# A nanobody against the aromatic patch of ORF079

This site on ORF079 posed a problem of mixed chemistry. Aromatic side chains, which favor a greasy partner, lay among acidic and polar groups that are costly to strip of water unless they find hydrogen bonds or salt bridges. A binder had to accommodate both with one surface.

Target sequence, possibly a single domain: MPEDFKEFSVKVWRTNSNMTQQDVADKLGVTKQSVIRWEKDSTELKGLQLYALAKLFNTEVDYIKAKKI

Starting nanobody: DVQLVESGGGLVQPGGSLRLSCAASESISSISPMAWYRQGPGEQRELVAVIYKGNLTSYADSVKGRFTISRDNAKNMVYLLMSNLRPEDTAVYYCNRGRNAPWGQGTQVTVSS

Computed backbone of the complex, before any changes:
Amino acid sequence: MPEDFKEFSVKVWRTNSNMTQQDVADKLGVTKQSVIRWEKDSTELKGLQLYALAKLFNTEVDYIKAKKI
Amino acid sequence: DVQLVESGGGLVQPGGSLRLSCAASESISSISPMAWYRQGPGEQRELVAVIYKGNLTSYADSVKGRFTISRDNAKNMVYLLMSNLRPEDTAVYYCNRGRNAPWGQGTQVTVSS
Repeated sequence: MPEDFKEFSVKVWRTNSNMTQQDVADKLGVTKQSVIRWEKDSTELKGLQLYALAKLFNTEVDYIKAKKI
Repeated sequence: DVQLVESGGGLVQPGGSLRLSCAASESISSISPMAWYRQGPGEQRELVAVIYKGNLTSYADSVKGRFTISRDNAKNMVYLLMSNLRPEDTAVYYCNRGRNAPWGQGTQVTVSS
């Protein structure tokens, strides 16, 4: 992770992309509740869903708040 | 590595505006982040503005509301539009992608009456 650069929540990335929570859920094939949960608690976001979000938002996993290993 | 060249600096009066340019040697659409830094006389280099993929941005508190970072992927350019300039904005401004990328020569901005 580069020093001085930020991670942004799913909510920030989603709103920056002009998407609703339902739009994100539809694109990823998950429930809206999953998107709401990730926006409330970034530790719930990990694994393949994190990489799908990075692709959806045209960014890298490094800049999304999530549980990273 | 992408080569980045800064330009557009100059002497400007307080309250004035200036647009800095950062020319990239290759496509910047796949590069994130791209950032502007500055270093004033006798000071440490500080982060000023960052633009991420998806055009999400962040700013140092000292420049919020006055500076705007943007990019033009077609021209491989990153810009810093500076408005309402103050003497404390006087510095050499650098464009960089981070990750220990080498620093360019920068472009001098001097805000003075």

Every structure here was modeled, and each statement about binding is a prediction drawn from those models rather than a measurement. Numbering is sequential along each chain and follows no antibody scheme. Mutations always refer to the nanobody, and each variant was built on and compared with the working design, the best up to that point.

## CDR2 and the flanking loops

In G54T+R99K, the CDR2 glycine had grazed target N16 and N58, while the CDR3 arginine had formed salt bridges with target E60 and D62. With both introduced, predicted binding was looser. No reliable pose emerged. Threonine may have crowded the turn, or lysine may have lacked arginine's reach, but the pairing left the cause open.

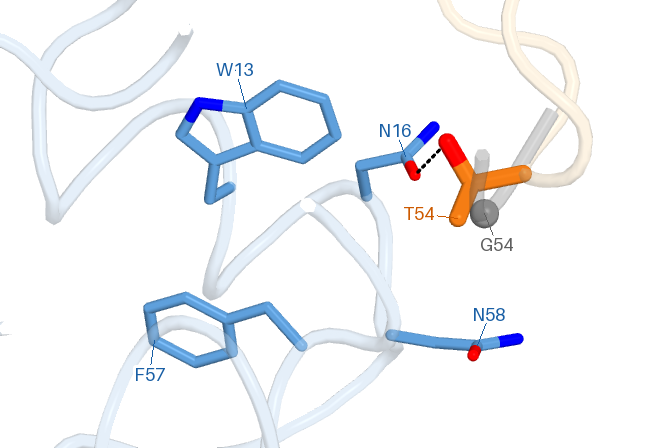
G54T near target W13, N16, F57 and N58, with the old side chain in gray, the new in orange and target residues in blue. The close-ups each come from a single predicted structure, whose polar contacts are dashed; the description keeps to bonds found in a majority of the models.

S58V replaced a CDR2 serine that rested against target K6. For this variant, expected binding was on par with the working design's. The pose shifted, and valine met target F8, W13 and N16, while nanobody P33 lost target Y63 and nanobody L47 lost target D4. Gains and losses may have canceled, and serine stayed.

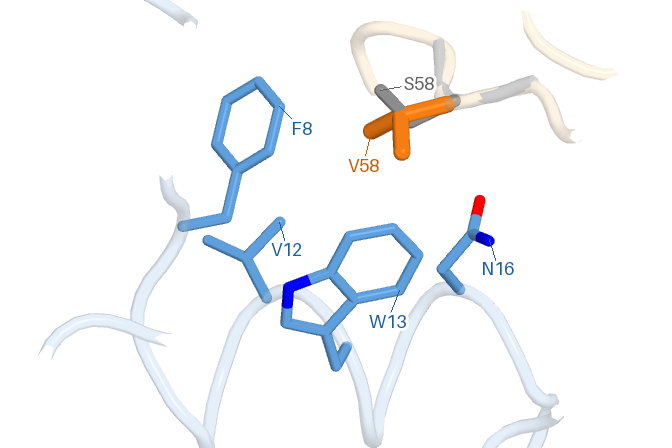
S58V with target F8, V12, W13 and N16, the old binder superposed on the new pose.

Y52F+R99H altered the same arginine and a CDR2 tyrosine that lay against target F5, F8 and Y63 and hydrogen-bonded to the K6 backbone. Under these mutations, predicted affinity fell sharply. The model found no dependable arrangement. Phenylalanine lacks the hydroxyl, and histidine is short and mostly neutral, so either could have cost a polar anchor.

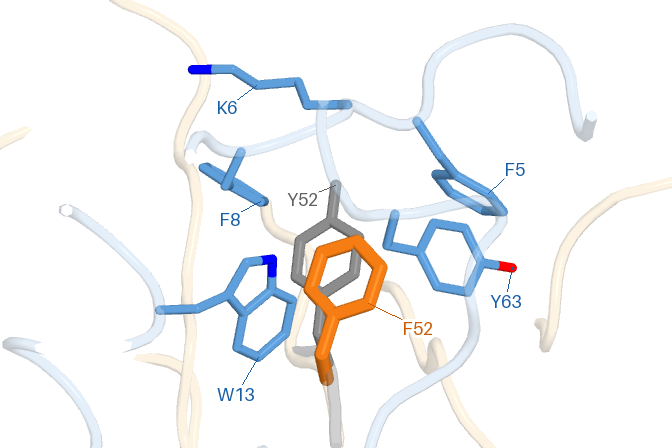
Y52F with target F5, K6, F8, W13 and Y63, the variant superposed on the earlier pose.

S32N+S58Y changed a CDR1 serine with a backbone hydrogen bond to target Y63, along with the serine beside target K6. The prediction was for weakened binding. The pose was uncertain, and although both replacements added bulk, neither could be singled out.

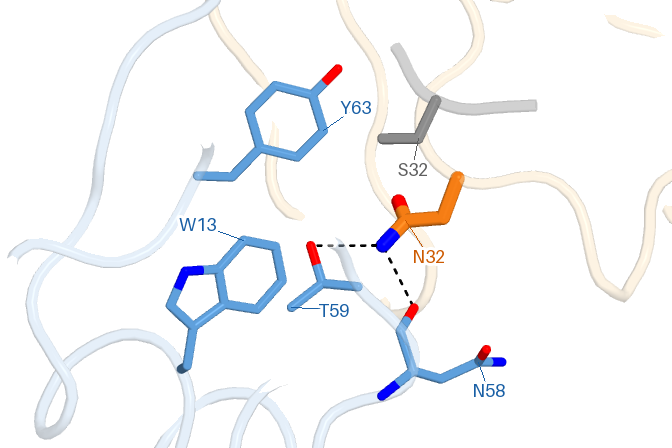
S32N near target W13, N58, T59 and Y63.

S58M again changed the serine next to target K6. The complex was predicted to hold together less tightly than the working design's. It had no trustworthy pose; perhaps the long, flexible methionine found no pocket to settle in.

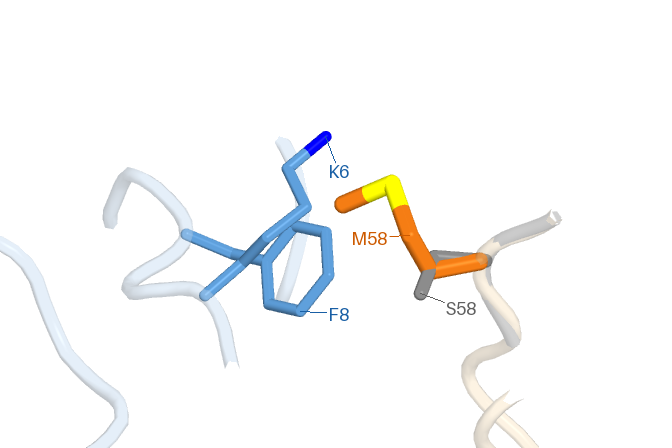
S58M with target K6 and F8, the variant superposed on the earlier pose.

L56K replaced a CDR2 leucine nestled against target F8, V12, W13 and N16. Introducing it loosened predicted binding. No clear pose remained, plausibly because a charged group suited this largely nonpolar patch poorly.

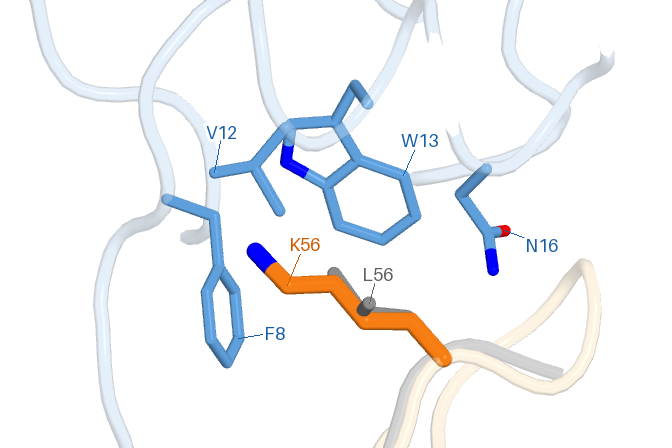
L56K with target F8, V12, W13 and N16, the variant superposed on the earlier pose.

## The base of CDR3 and the CDR2 turn

R97V+G98N changed two CDR3 residues that had no lasting contact with the target. For this variant, binding was expected to be stronger, and it became the working design. N98 settled against target F5, which V97 only brushed. Nanobody Y37 gained a hydrogen bond to target D4, and the backbone at nanobody K53 and G54 bonded to target T59 and N58, respectively. Nanobody L47 lost F5, and R99 lost its D62 salt bridge. Added cover for F5 may have seated the nanobody better, though the two mutations were not separated here.

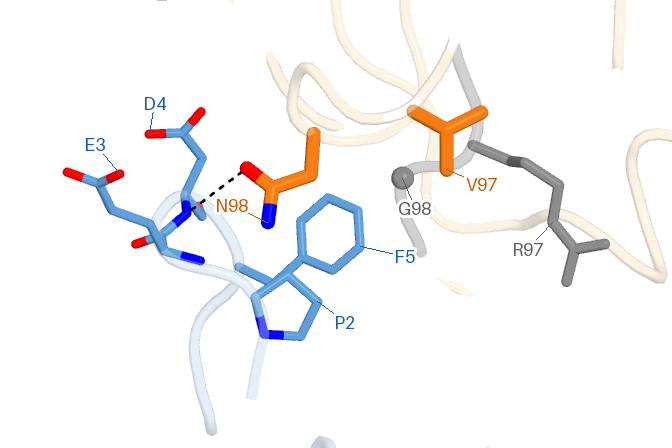
R97V+G98N near target P2, E3, D4 and F5.

G54T came next on its own, at a glycine whose backbone now hydrogen-bonded to target N16 and N58. Under this mutation, modeled affinity went down. Threonine touched target W13 and N58 and bonded to N16, but the backbone pairing with N58 disappeared, as did the Y37 bond to target D4 and the Y52 contact with target F5. The turn probably needed glycine's small size or backbone freedom.

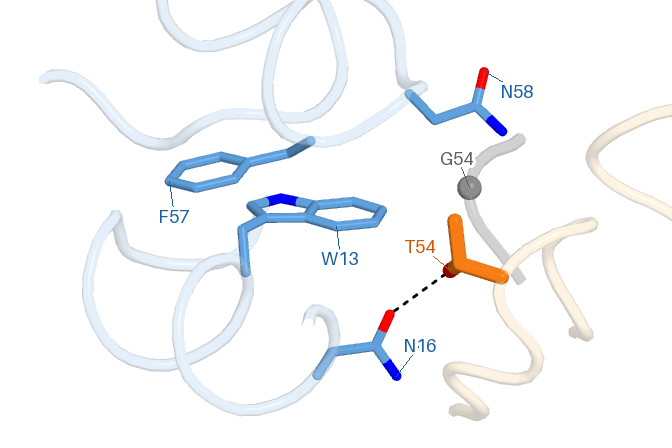
G54T beside target W13, N16, F57 and N58.

L56E returned to the leucine on target F8, V12, W13 and N16. The prediction was for greatly weakened binding, with no convincing pose. Since both charges had now fared poorly, the likely issue was the cost of burying a charge in place of a well-fitting hydrocarbon.

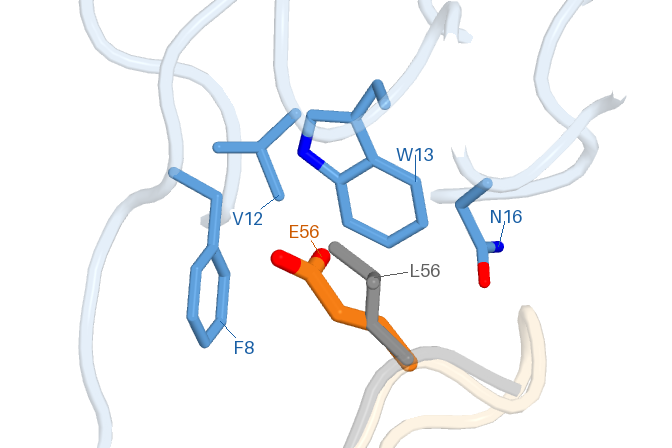
L56E with target F8, V12, W13 and N16, the variant superposed on the earlier pose.

K53G removed a CDR2 lysine that lay against target T59, bonded to it through the backbone and formed a salt bridge with E60. The complex was predicted to be far tighter, and the variant became the working design. Glycine only skimmed target W13, F57 and N58, and nanobody L56 lost target V12, but I31 of CDR1 now packed against target N58, T59 and E60. The lysine had probably blocked that fit, and an exposed salt bridge may have been worth little by comparison.

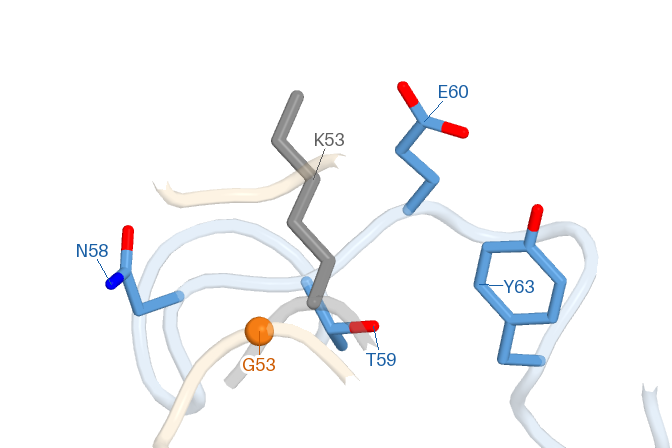
K53G near target N58, T59, E60 and Y63.

S58Y+N100S changed a serine that now just reached target F8 and a CDR3 asparagine with no regular target contact. With these introduced, predicted binding was looser. Tyrosine lay against target K6 and F8, and S100 stayed clear, while nanobody R99 lost a salt bridge it had by then formed with target D4. That loss may have outweighed the new packing, but either mutation could have caused it.

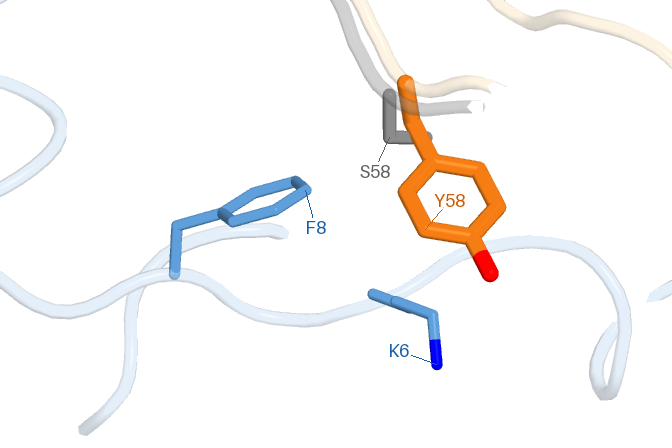
S58Y beside target K6 and F8.

## CDR1 against the aromatic rings

P33L replaced the CDR1 proline that sat against target F5 and Y63. For this variant, expected binding was much weaker. Leucine touched the same rings, but the pose moved, and nanobody I31 lost target N58, T59 and E60. A new hydrogen bond from nanobody S32 to E60 apparently did not compensate.

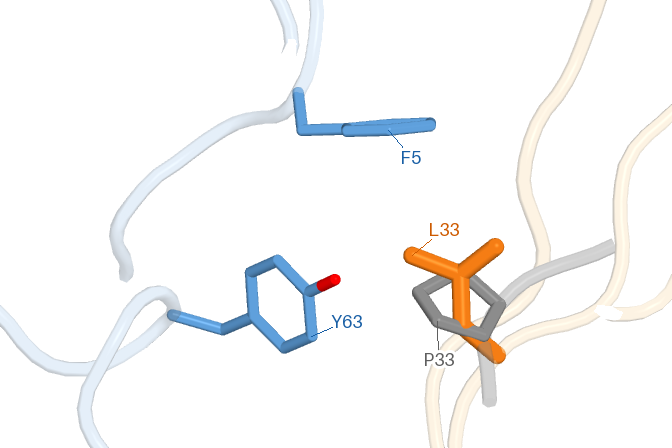
P33L against target F5 and Y63.

P33V put a smaller branched residue in place of that same proline on F5 and Y63. Under it, predicted affinity declined. Valine also kept both rings, yet the pose again shifted and I31 lost the same contacts. Proline's compact, rigid ring probably held CDR1 in register, and the milder loss with valine was consistent with bulk adding to the disturbance.

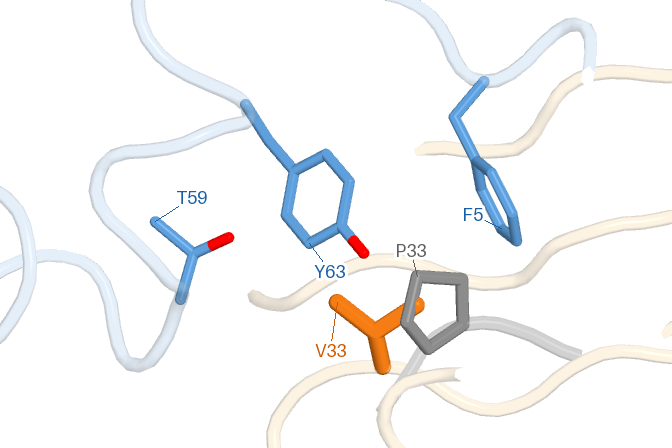
P33V with target F5, T59 and Y63.

## Positions across CDR2 and CDR3

G53R placed a long cation at the glycine that skimmed target W13, F57 and N58. The prediction was for much weaker binding. Arginine leaned on N58 without forming a salt bridge, nanobody I31 lost target E60, and G54 lost its backbone bond to N58. Like lysine, it seemed to obstruct a close approach to this target loop.

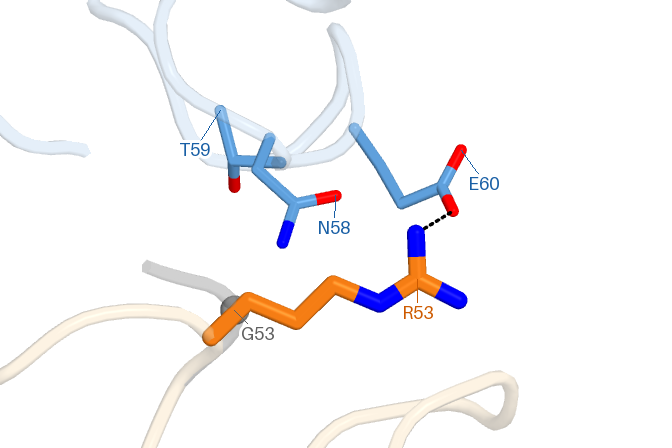
G53R near target N58, T59 and E60.

L56S+N98M replaced the leucine on target F8, W13 and N16 and the asparagine on target P2 and F5. The complex was predicted to be far less tight, and its pose could not be settled. Losing leucine's nonpolar surface fitted the earlier results at that position, although methionine may also have contributed.

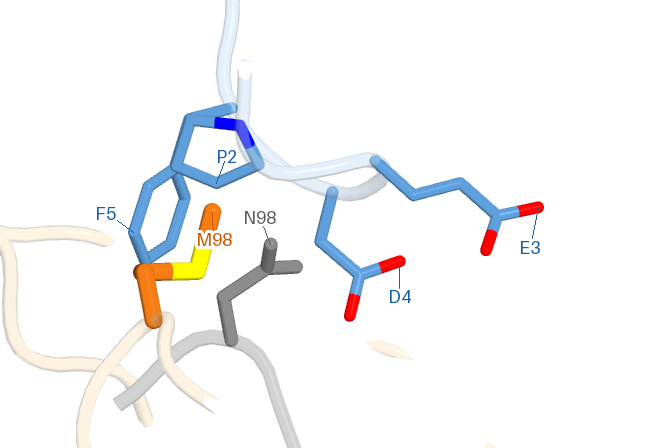
N98M with target P2, E3, D4 and F5, the variant superposed on the earlier pose.

S58V was tried in the new background, where the serine made only glancing contact with target F8. Introducing it loosened predicted binding. Valine again reached target F8, W13 and N16, and the contacts did not explain the decline. A mutation that had been neutral in the starting design did not stay so here.

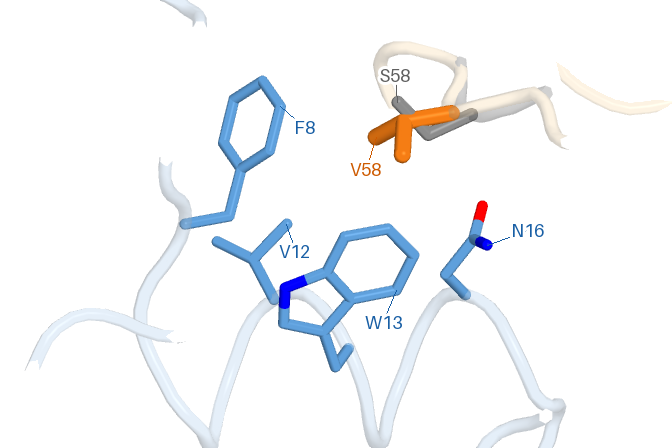
S58V with target F8, V12, W13 and N16, the old binder superposed on the new pose.

V97R restored the original arginine in place of a valine that brushed target F5. For this variant, binding was expected to be stronger, and it became the working design. Arginine also only brushed F5, while nanobody S32 gained a hydrogen bond to target E60, so the benefit was probably indirect. This suggested that G98N had driven the earlier paired gain, though the background had since changed.

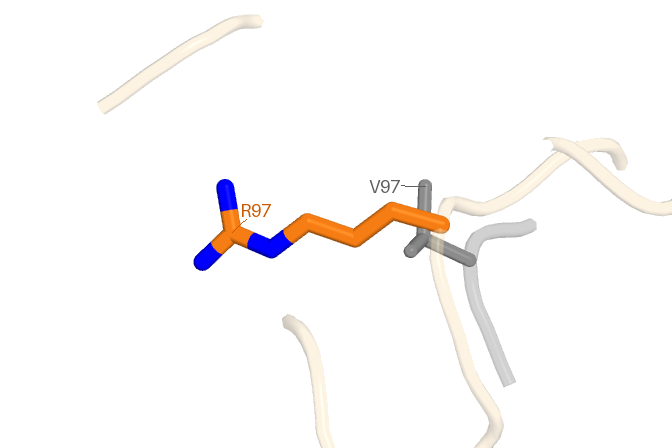
V97R, with no target residue close enough to be drawn.

## The resulting interface

The best design overall differed from the start only by K53G+G98N. Its interface was modeled with confidence, and its predicted binding was far stronger than the starting nanobody's.

Final sequence: DVQLVESGGGLVQPGGSLRLSCAASESISSISPMAWYRQGPGEQRELVAVIYGGNLTSYADSVKGRFTISRDNAKNMVYLLMSNLRPEDTAVYYCNRNRNAPWGQGTQVTVSS

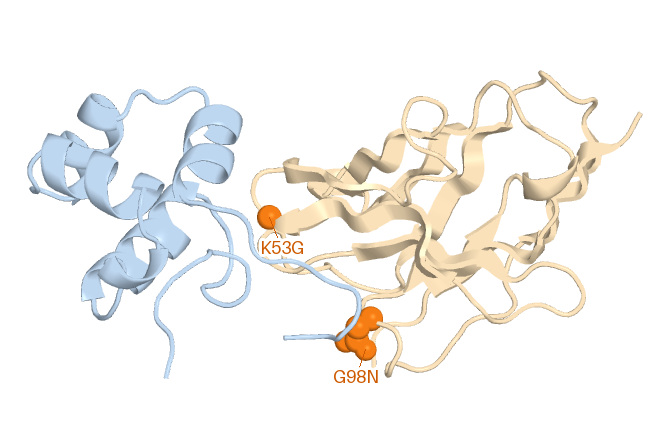
The whole final complex, with the target in pale blue, the binder in pale orange and side chains differing from the start as orange spheres.

## What the target wanted

The predictions favored close nonpolar cover for the target's aromatic residues. Nanobody P33 and Y52 lay against target F5 and Y63, with A35, V50 and N98 also surrounding F5. Y52 additionally reached target F8 and bonded to the K6 backbone. Position 56 called for a hydrophobic side chain such as leucine against target F8, W13 and N16.

At the target's N58 to E60 loop, the models preferred room for a close fit. Glycines at nanobody 53 and 54 went with backbone bonding to target N16 and N58, I31 packing along the loop and an S32 hydrogen bond to E60. At the other edge, target D4 took a hydrogen bond from nanobody Y37 and a salt bridge from R99. Arginine was preferred to valine at 97, while the evidence for Y52 and R99 came only from contacts and paired mutations.

The predictions argued against charge at nanobody 56, long basic side chains at 53, threonine at 54 and branched replacements for P33. No larger residue tried at 58 improved on serine, even when it touched more of the target.